# Reshaping a helical minibinder against a mycobacterial ESAT-6-like protein

The starting design is a 92-residue, three-helix minibinder lying along the helices of its target, an ESAT-6-like protein from Mycobacteriaceae. Nothing here has been tested at the bench: the structures and all effects on binding are computed predictions.

Target sequence: MSLRVTADELEQHAVFADSVANQLIDRHMKLAGRMTDLLSSGWTGAGADACQAAWDEWNEGFRLMIQGLTDEAQALQLASTAYRNSDTDAATRLHDAGTQL

Starting binder: MERKRLKKILKLLASSATSFLEAAEELLDSDDFEDYFTEQLRKFKAIAKELKRKGEDEEVVEELEEIIELFEEEHKAARKAIKKLKKKAKKS

This is the structural model for those sequences.
């Protein structure tokens, strides 16, 4: 039915968004390891300070991007669940309306 | 409550979730978000260029240049992923 198809599509999108987030996290972990090693290597001076600052900003931007993707995945999953529960709730509400009212 | 009214209410609930999805995609697609990453990448490149010019810390320059390649790959992967998510959103 239309509600069930919509729920499946929303869930597929949620899974895709989570997959994207995980792939980006994997790439970032490799980058973070190397950058952390470089910044803790004994390198000092104005260049090292500027690099640390730029790295801090990149990390914050990356975190915000992952949060956005994760929030999208959660919203899609909640919507999918709501659509699925609406099919069940519709049947339950028809039953409840006949007995409670 | 009639089936038509119940279906309408359920559709309104689902549209709320769609609105969250659209907002998240707009945030990820914003020029400010893209400019933010581009600005930081430019800073890393400038640092490497200045170290090269001074002839200082040759091993640091080599490592930073390799790290810059990883930054470019991460940025490219993020843009590609956002573009794919936009395509899925338009089809829904």
């Amino acid at each position: 039915m239309s509600l069930r198809v919509t729920a499946d599509e929303l869930e597929q999108h949620a899974v895709f968004a989570d997959s994207v987030a995980n792939q980006l996290i994997d790439r970032h972990m490799k980058l973070a390891g190397r950058m952390t090693d470089l910044l803790s290597s004994g390198w000092t001076g104005a260049g090292a300070d500027a690099c640390q600052a730029a790295w801090d900003e990149w990390n914050e931007g990356f975190r915000l991007m992952i949060q956005g993707l994760t929030d999208e995945a959660q919203a899609l999953q909640l919507a999918s669940t709501a659509y699925r529960n609406s099919d069940t709730d519709a049947a339950t509400r028809l039953h409840d309306a006949g007995t409670q009212l | 409550m009639e089936r038509k009214r119940l279906k309408k209410i359920l559709k309104l609930l689902a549209s709320s979730a769609t609105s969250f999805l659209e907002a998240a995609e707009e945030l990820l697609d914003s020029d400010d978000f893209e400019d933010y990453f581009t600005e930081q990448l430019r800073k890393f490149k400038a640092i490497a260029k200045e170290l090269k010019r001074k002839g200082e810390d040759e091993e640091v320059v080599e490592e930073l240049e390799e790290i810059i390649e990883l930054f470019e790959e991460e940025h490219k992967a993020a843009r590609k992923a956002i573009k794919k998510l936009k395509k899925k959103a338009k089809k829904s």

The binder's second and third helices make most of the contacts. Helix 2 lays Tyr36, Phe37, Phe44 and Ile47 along the target's surface from Gly61 back to Trp43. Helix 3 runs from the target's Leu38 to its His13, setting Phe71 and Glu74 against target Trp58 on the way. Helix 1 reaches the target's C-terminal portion.

Each round makes changes to the parent sequence, the best design so far, which is replaced only when a variant improves on it.

## Round 1

Together, p.Glu74Asp and p.Ala89Pro give a predicted loss of binding. The binder's Glu74 hydrogen-bonds to the target's His28 and Trp58 and rests against its Phe62. Aspartate, one methylene shorter, gives these up for a salt bridge to target Arg27, and the binder shifts. Lost reach is a plausible cause, though proline may also disturb the end of helix 3.

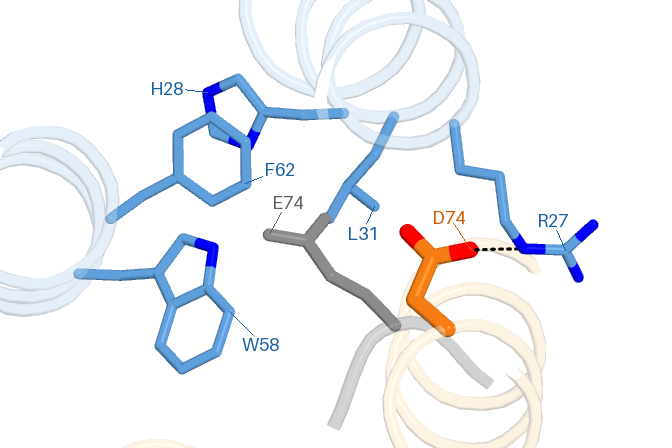
The p.Glu74Asp change near Arg27, His28, Trp58 and Phe62, with the old side chain gray, the new one orange and target residues blue. Dashes in these pictures mark polar contacts in a single prediction; a bond that most other predictions lack is treated as absent in the text.

## Round 2

The pair p.Phe71Tyr and p.Glu73Leu is predicted to weaken binding greatly. In the parent, Phe71 sits among the target's Leu31, Met35, Trp55 and Trp58, while Glu73 only grazes target Arg27. The variant has no reliable placement to inspect. A hydroxyl may be costly in that greasy pocket, but the two changes cannot be separated.

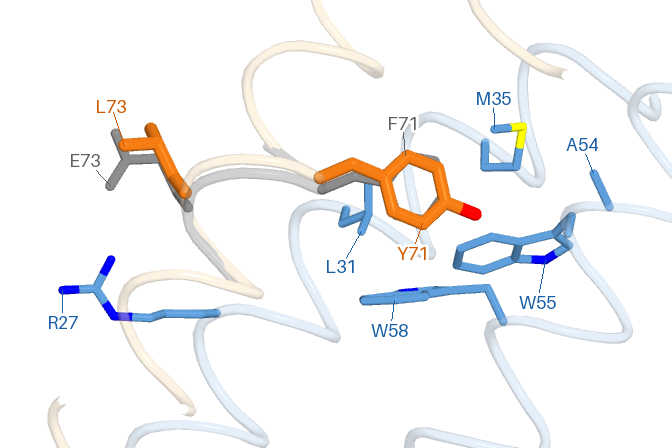
The p.Phe71Tyr and p.Glu73Leu changes, with target Arg27, Leu31, Met35, Trp55 and Trp58.

## Round 3

With p.Leu21Tyr and p.Glu63Ile, the predicted loss is large. Isoleucine cannot keep the salt bridge from Glu63 to the target's Arg34, and tyrosine adds bulk where Leu21 meets target Glu72. Either could matter, and the binding arrangement is too uncertain to say which.

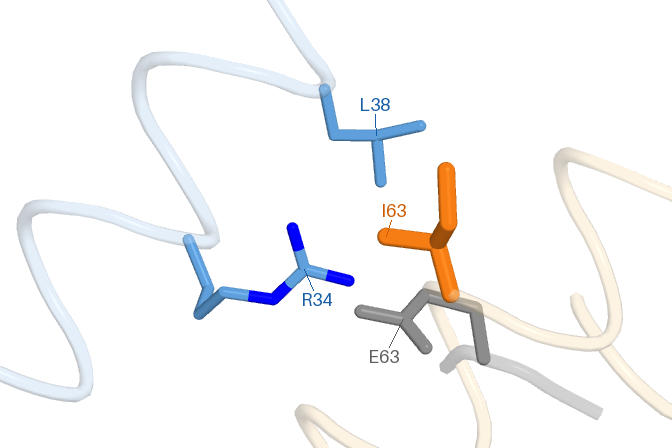
The p.Glu63Ile change beside target Arg34 and Leu38.

## Round 4

Combining p.Leu6Arg with p.Phe20Ile brings a predicted gain. Leu6 lies against the target's Ala90, whereas arginine finds no lasting partner. Position 20 trades a glancing contact with target Ala75 for one with Leu76, and the binder's Leu21 moves from target Glu72 to His13. These small differences do not explain the gain. Both changes enter the parent sequence.

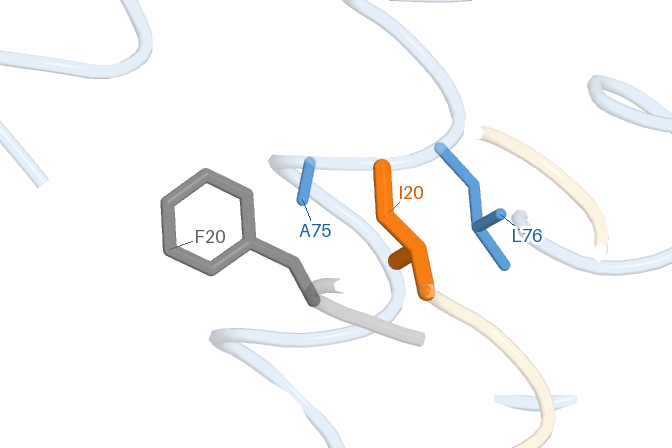
The p.Phe20Ile change near target Ala75 and Leu76.

## Round 5

Introducing p.Phe44Pro and p.Ile47Tyr is predicted to weaken binding sharply. Phe44 nestles among the target's Met35, Cys51, Ala54 and Trp55; proline loses that packing and probably distorts helix 2. Ile47 covers target Trp43, Gly47, Ala50 and Cys51, of which tyrosine retains only Gly47. The binder shifts, and its Leu51 also leaves target Trp43.

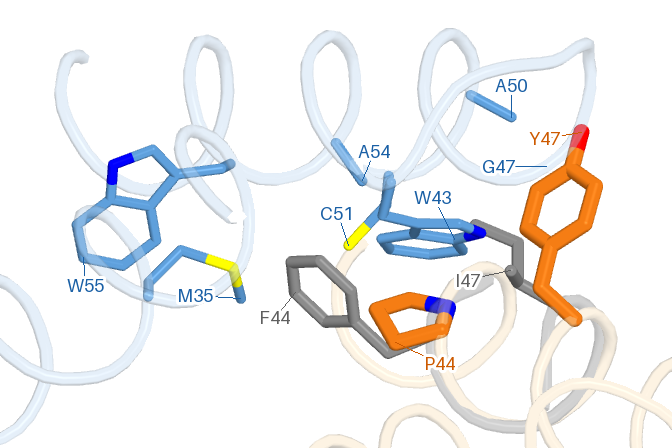
The p.Phe44Pro and p.Ile47Tyr changes, with target Met35, Trp43, Gly47, Cys51 and Trp55.

## Round 6

The changes p.Phe44Met and p.Glu74Thr produce a large predicted loss. Methionine touches the same target residues as Phe44, although a flexible chain may fill the space less well than a ring. The clearer difference is at 74, where threonine still touches the target's Trp58 but loses the hydrogen bonds to it and to His28. As with aspartate, the side chain may be too short.

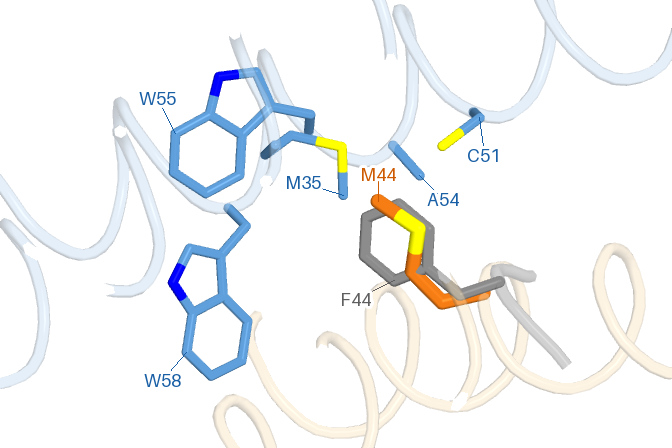
The p.Phe44Met change among target Met35, Cys51, Ala54, Trp55 and Trp58.

## Round 7

For p.Met1Asn with p.Phe37Val, binding is predicted to weaken substantially. Neither residue at position 1 engages the target, which casts suspicion on 37. Phenylalanine there spans the target's Trp58 and Met65, while valine reaches only Trp58. The binder's Phe71 also loses target Met35 and Trp55, suggesting that the smaller residue loosens neighboring packing.

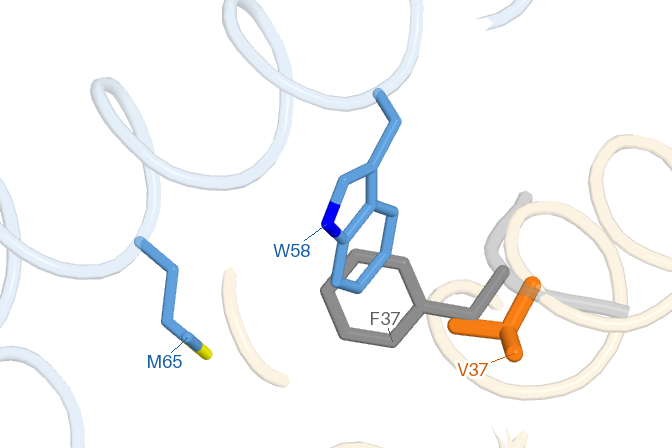
The p.Phe37Val change beside target Trp58 and Met65.

## Round 8

Making p.Met1Leu and p.Ala14Leu leaves predicted binding essentially unchanged. Position 1 remains uninvolved. Leu14 reaches the target's Ala79, Ala82 and Tyr83, where the parent's alanine has no stable contact, but the binder's Glu25 now lies near the like-charged target Glu72. Extra hydrophobic contact need not mean a better design, and the parent sequence stays.

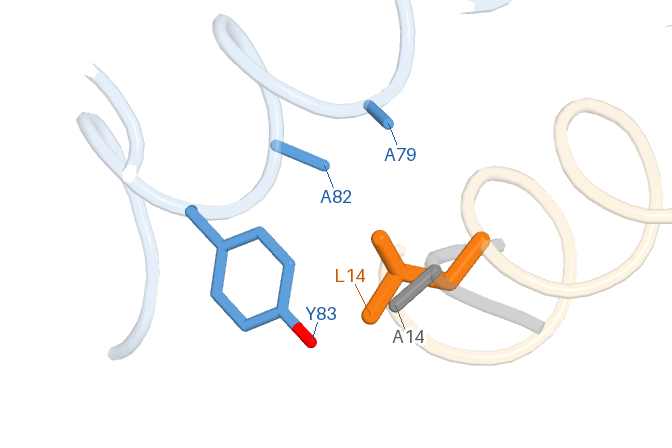
The p.Ala14Leu change near target Ala79, Ala82 and Tyr83, with the old binder overlaid on the new pose.

## Round 9

Pairing p.Leu64Phe with p.Phe71Lys leads to a large predicted loss. No dependable complex emerges, so the explanation rests on the parent. Lysine would put a charge into the hydrophobic pocket around the target's Met35 and Trp55, and phenylalanine might crowd the spot where Leu64 meets target Leu38.

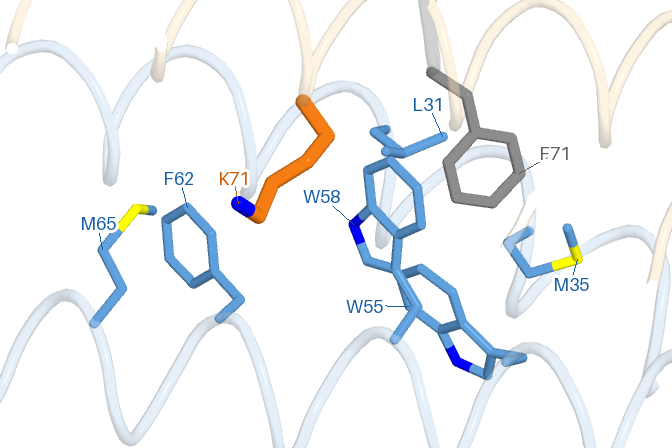
The p.Phe71Lys change near target Leu31, Met35, Trp55 and Trp58, with the variant overlaid on the earlier design's pose.

## Round 10

The combination of p.Tyr36Gln and p.Gln40Leu is predicted to weaken binding. Tyr36 hydrogen-bonds to the backbone of the target's Glu57 and lies over Gly61, where the lack of a side chain leaves room for a ring. Glutamine merely brushes this surface. Leu40 keeps target Trp58 and picks up Ala54 but leaves Glu57, so both changes loosen the hold on that glutamate.

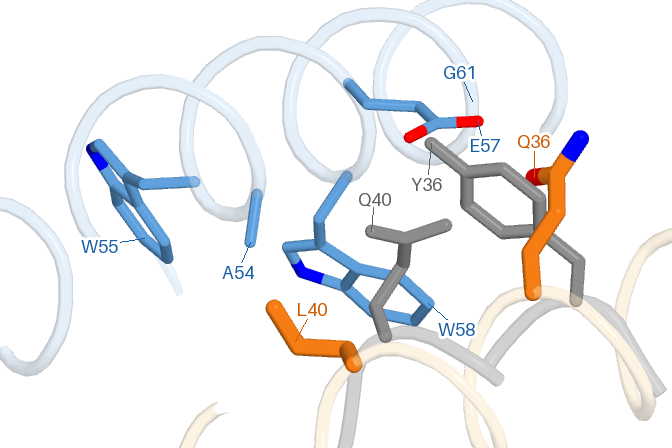
The p.Tyr36Gln and p.Gln40Leu changes, with target Ala54, Glu57, Trp58 and Gly61.

## Round 11

With p.Tyr36Lys and p.Glu74His comes a predicted loss. Lys36 forms a salt bridge to the target's Glu57 but lacks tyrosine's packing and backbone hydrogen bond. His74 fits against target Leu24, Arg27, Trp58 and Phe62 without glutamate's hydrogen bonds to His28 and Trp58. The new interactions apparently do not make up for the old.

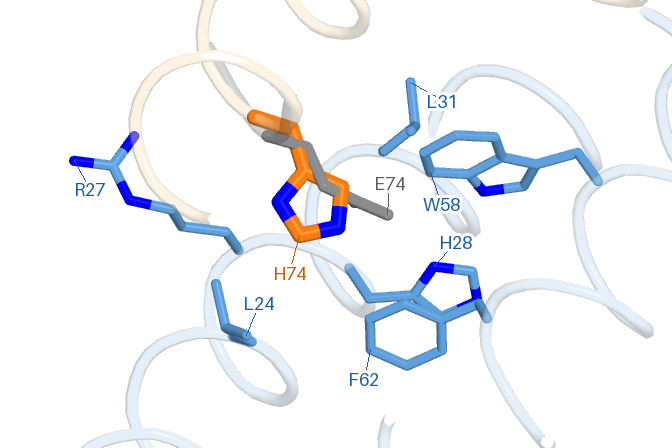
The p.Glu74His change among target Leu24, Arg27, His28, Trp58 and Phe62.

## Round 12

Together, p.Phe37Met and p.Phe44Tyr are predicted to weaken binding. Met37, like valine earlier, keeps the target's Trp58 and loses Met65. Tyr44 retains much of the phenylalanine's packing and adds backbone hydrogen bonding at target Ala54 and Trp55. That may not repay the cost of burying a hydroxyl, or the fault may lie with Met37.

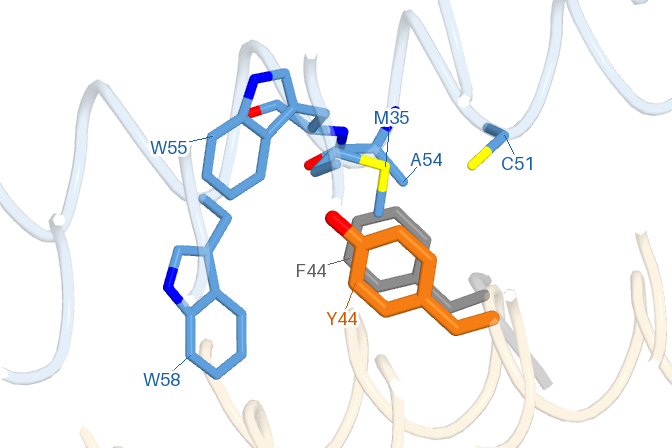
The p.Phe44Tyr change among target Met35, Cys51, Ala54 and Trp55.

## Round 13

The changes p.Ala17Leu and p.Leu85Lys carry a large predicted loss. In the parent, Leu85 rests on the target's Phe16 and Ala17, and the binder's own Ala17 only skims target Tyr83. The variant cannot be placed with confidence. Added bulk at 17 or positive charge at 85 could be responsible.

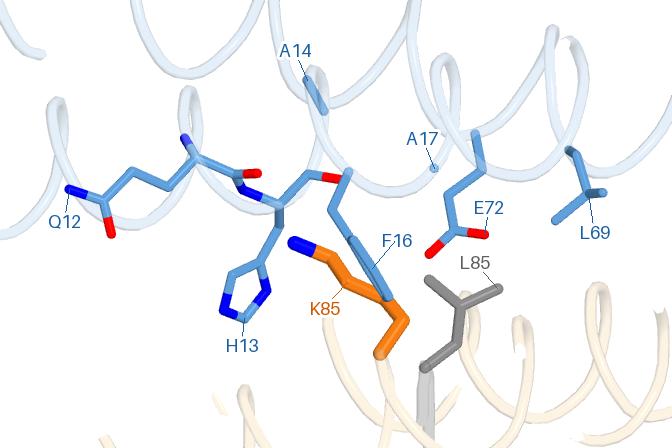
The p.Leu85Lys change near target His13, Phe16 and Ala17, with the variant overlaid on the earlier design's pose.

## Round 14

Introducing p.Lys43Tyr and p.Ala77Met results in a predicted loss. Tyrosine has only a tenuous contact with the target's Ala54, against which Lys43 packs. Met77 extends alanine's contact with target Arg27 to Gln23 and Leu24, and the binder's Glu73 gains a salt bridge to Arg27. The contacts offer no clear reason for the loss.

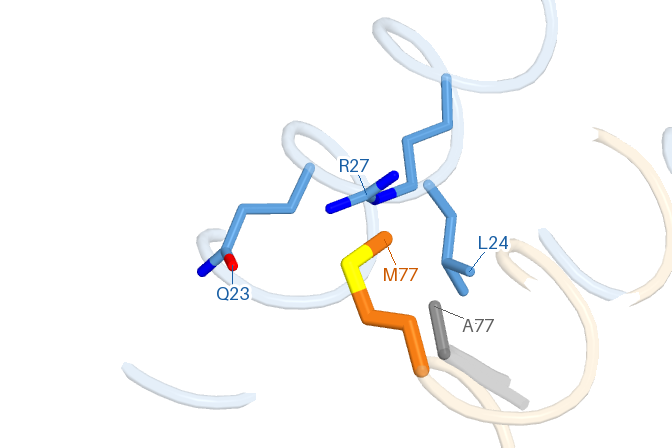
The p.Ala77Met change beside target Gln23, Leu24 and Arg27.

## Round 15

The pair p.Leu10Arg and p.Phe71Leu is predicted to strengthen binding. Neither residue at 10 holds a lasting target contact. Leu71 keeps the target's Leu31 and Trp58 while releasing Met35 and Trp55. Nearby, the binder's Glu74 gains packing on target Leu31, and its Leu70 on Arg34. A smaller, still nonpolar residue may let helix 3 settle better, though Arg10 could contribute too. Both changes join the parent sequence.

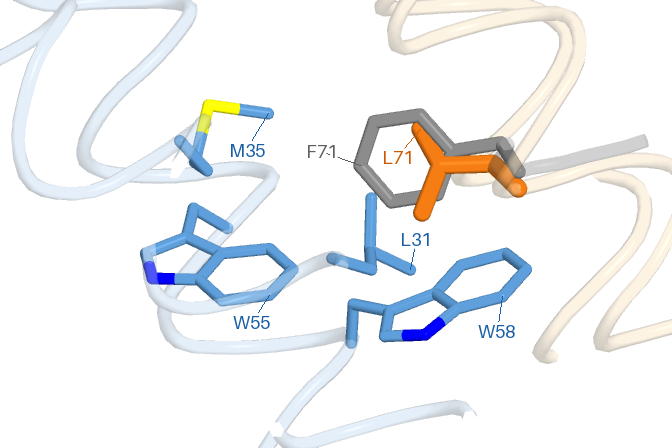
The p.Phe71Leu change among target Leu31, Met35, Trp55 and Trp58.

## Round 16

With p.Gln40Val and p.Leu85Glu, predicted binding holds about level. Val40 keeps the target's Glu57 and Trp58 and adds Ala54. Glu85 preserves leucine's packing on target Phe16 and Ala17 and hydrogen-bonds to His13, but approaches the negative charge of Glu72. These effects may cancel, and neither change is kept.

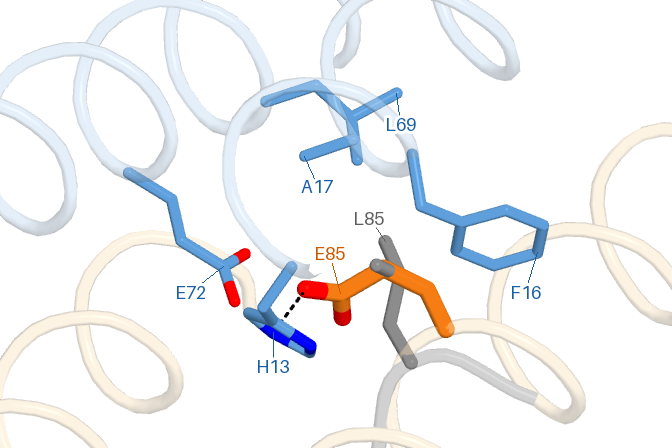
The p.Leu85Glu change near target His13, Phe16, Ala17 and Glu72.

## Round 17

Combining p.Ile82Leu with p.Leu85Glu makes no appreciable difference to predicted binding. Leu82 sits more firmly on the target's Met65 than isoleucine does. Glu85 again bonds to target His13 near Glu72, this time without the packing on Phe16 and Ala17. Position 85 therefore seems not to require a hydrophobic residue. The parent sequence stands.

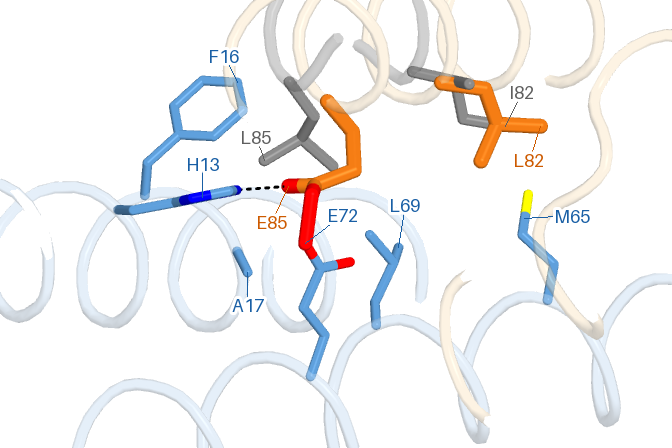
The p.Leu85Glu and p.Ile82Leu changes, with target His13, Phe16, Met65 and Glu72.

## The resulting design

The best design comes from round 15 and carries p.Leu6Arg, p.Leu10Arg, p.Phe20Ile and p.Phe71Leu. It shows a large predicted gain over the start, with a confidently modelled interface in which Ile20 now meets the target's Ala75, Gly98 and Leu101.

Final binder: MERKRRKKIRKLLASSATSILEAAEELLDSDDFEDYFTEQLRKFKAIAKELKRKGEDEEVVEELEEIIELLEEEHKAARKAIKKLKKKAKKS

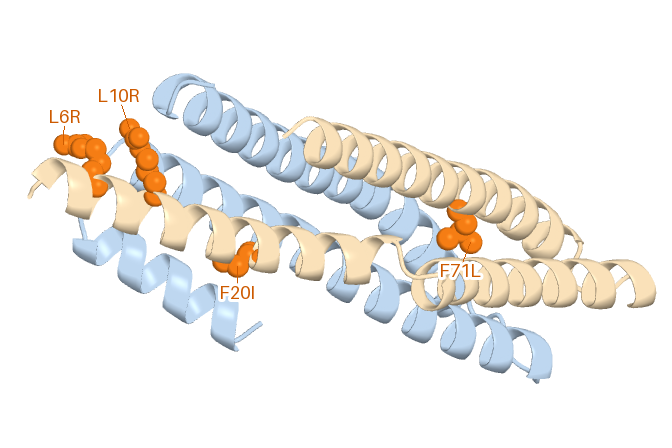
The whole final complex, with the target pale blue, the binder pale orange and side chains that differ from the start as orange spheres.

## What this target wants

Because changes came in pairs, preferences at single positions are inferences. The predictions favor a nonpolar core around the target's Trp58 and Met35, supplied by binder Phe37, Phe44 and Leu71, with Ile47 covering the adjoining patch at target Trp43. Phenylalanine fares best at 37 and 44. At 71, leucine suits the pocket, while tyrosine and lysine appear only in variants with large predicted losses.

The favored polar contacts depend on reach and geometry. Binder Glu74 bonds to the target's His28 and Trp58, which aspartate, threonine and histidine all fail to do. Binder Tyr36 combines ring packing with a backbone hydrogen bond at target Glu57, and binder Glu63 and Glu66 pair with target Arg34.

There is more latitude elsewhere in the binder: the predictions accommodate arginine at 6 and 10, leucine at 14 and 82, isoleucine at 20, valine at 40 and glutamate at 85. They argue against proline within helices, polar groups in the hydrophobic core, and giving up established hydrogen bonds merely to touch more of the target.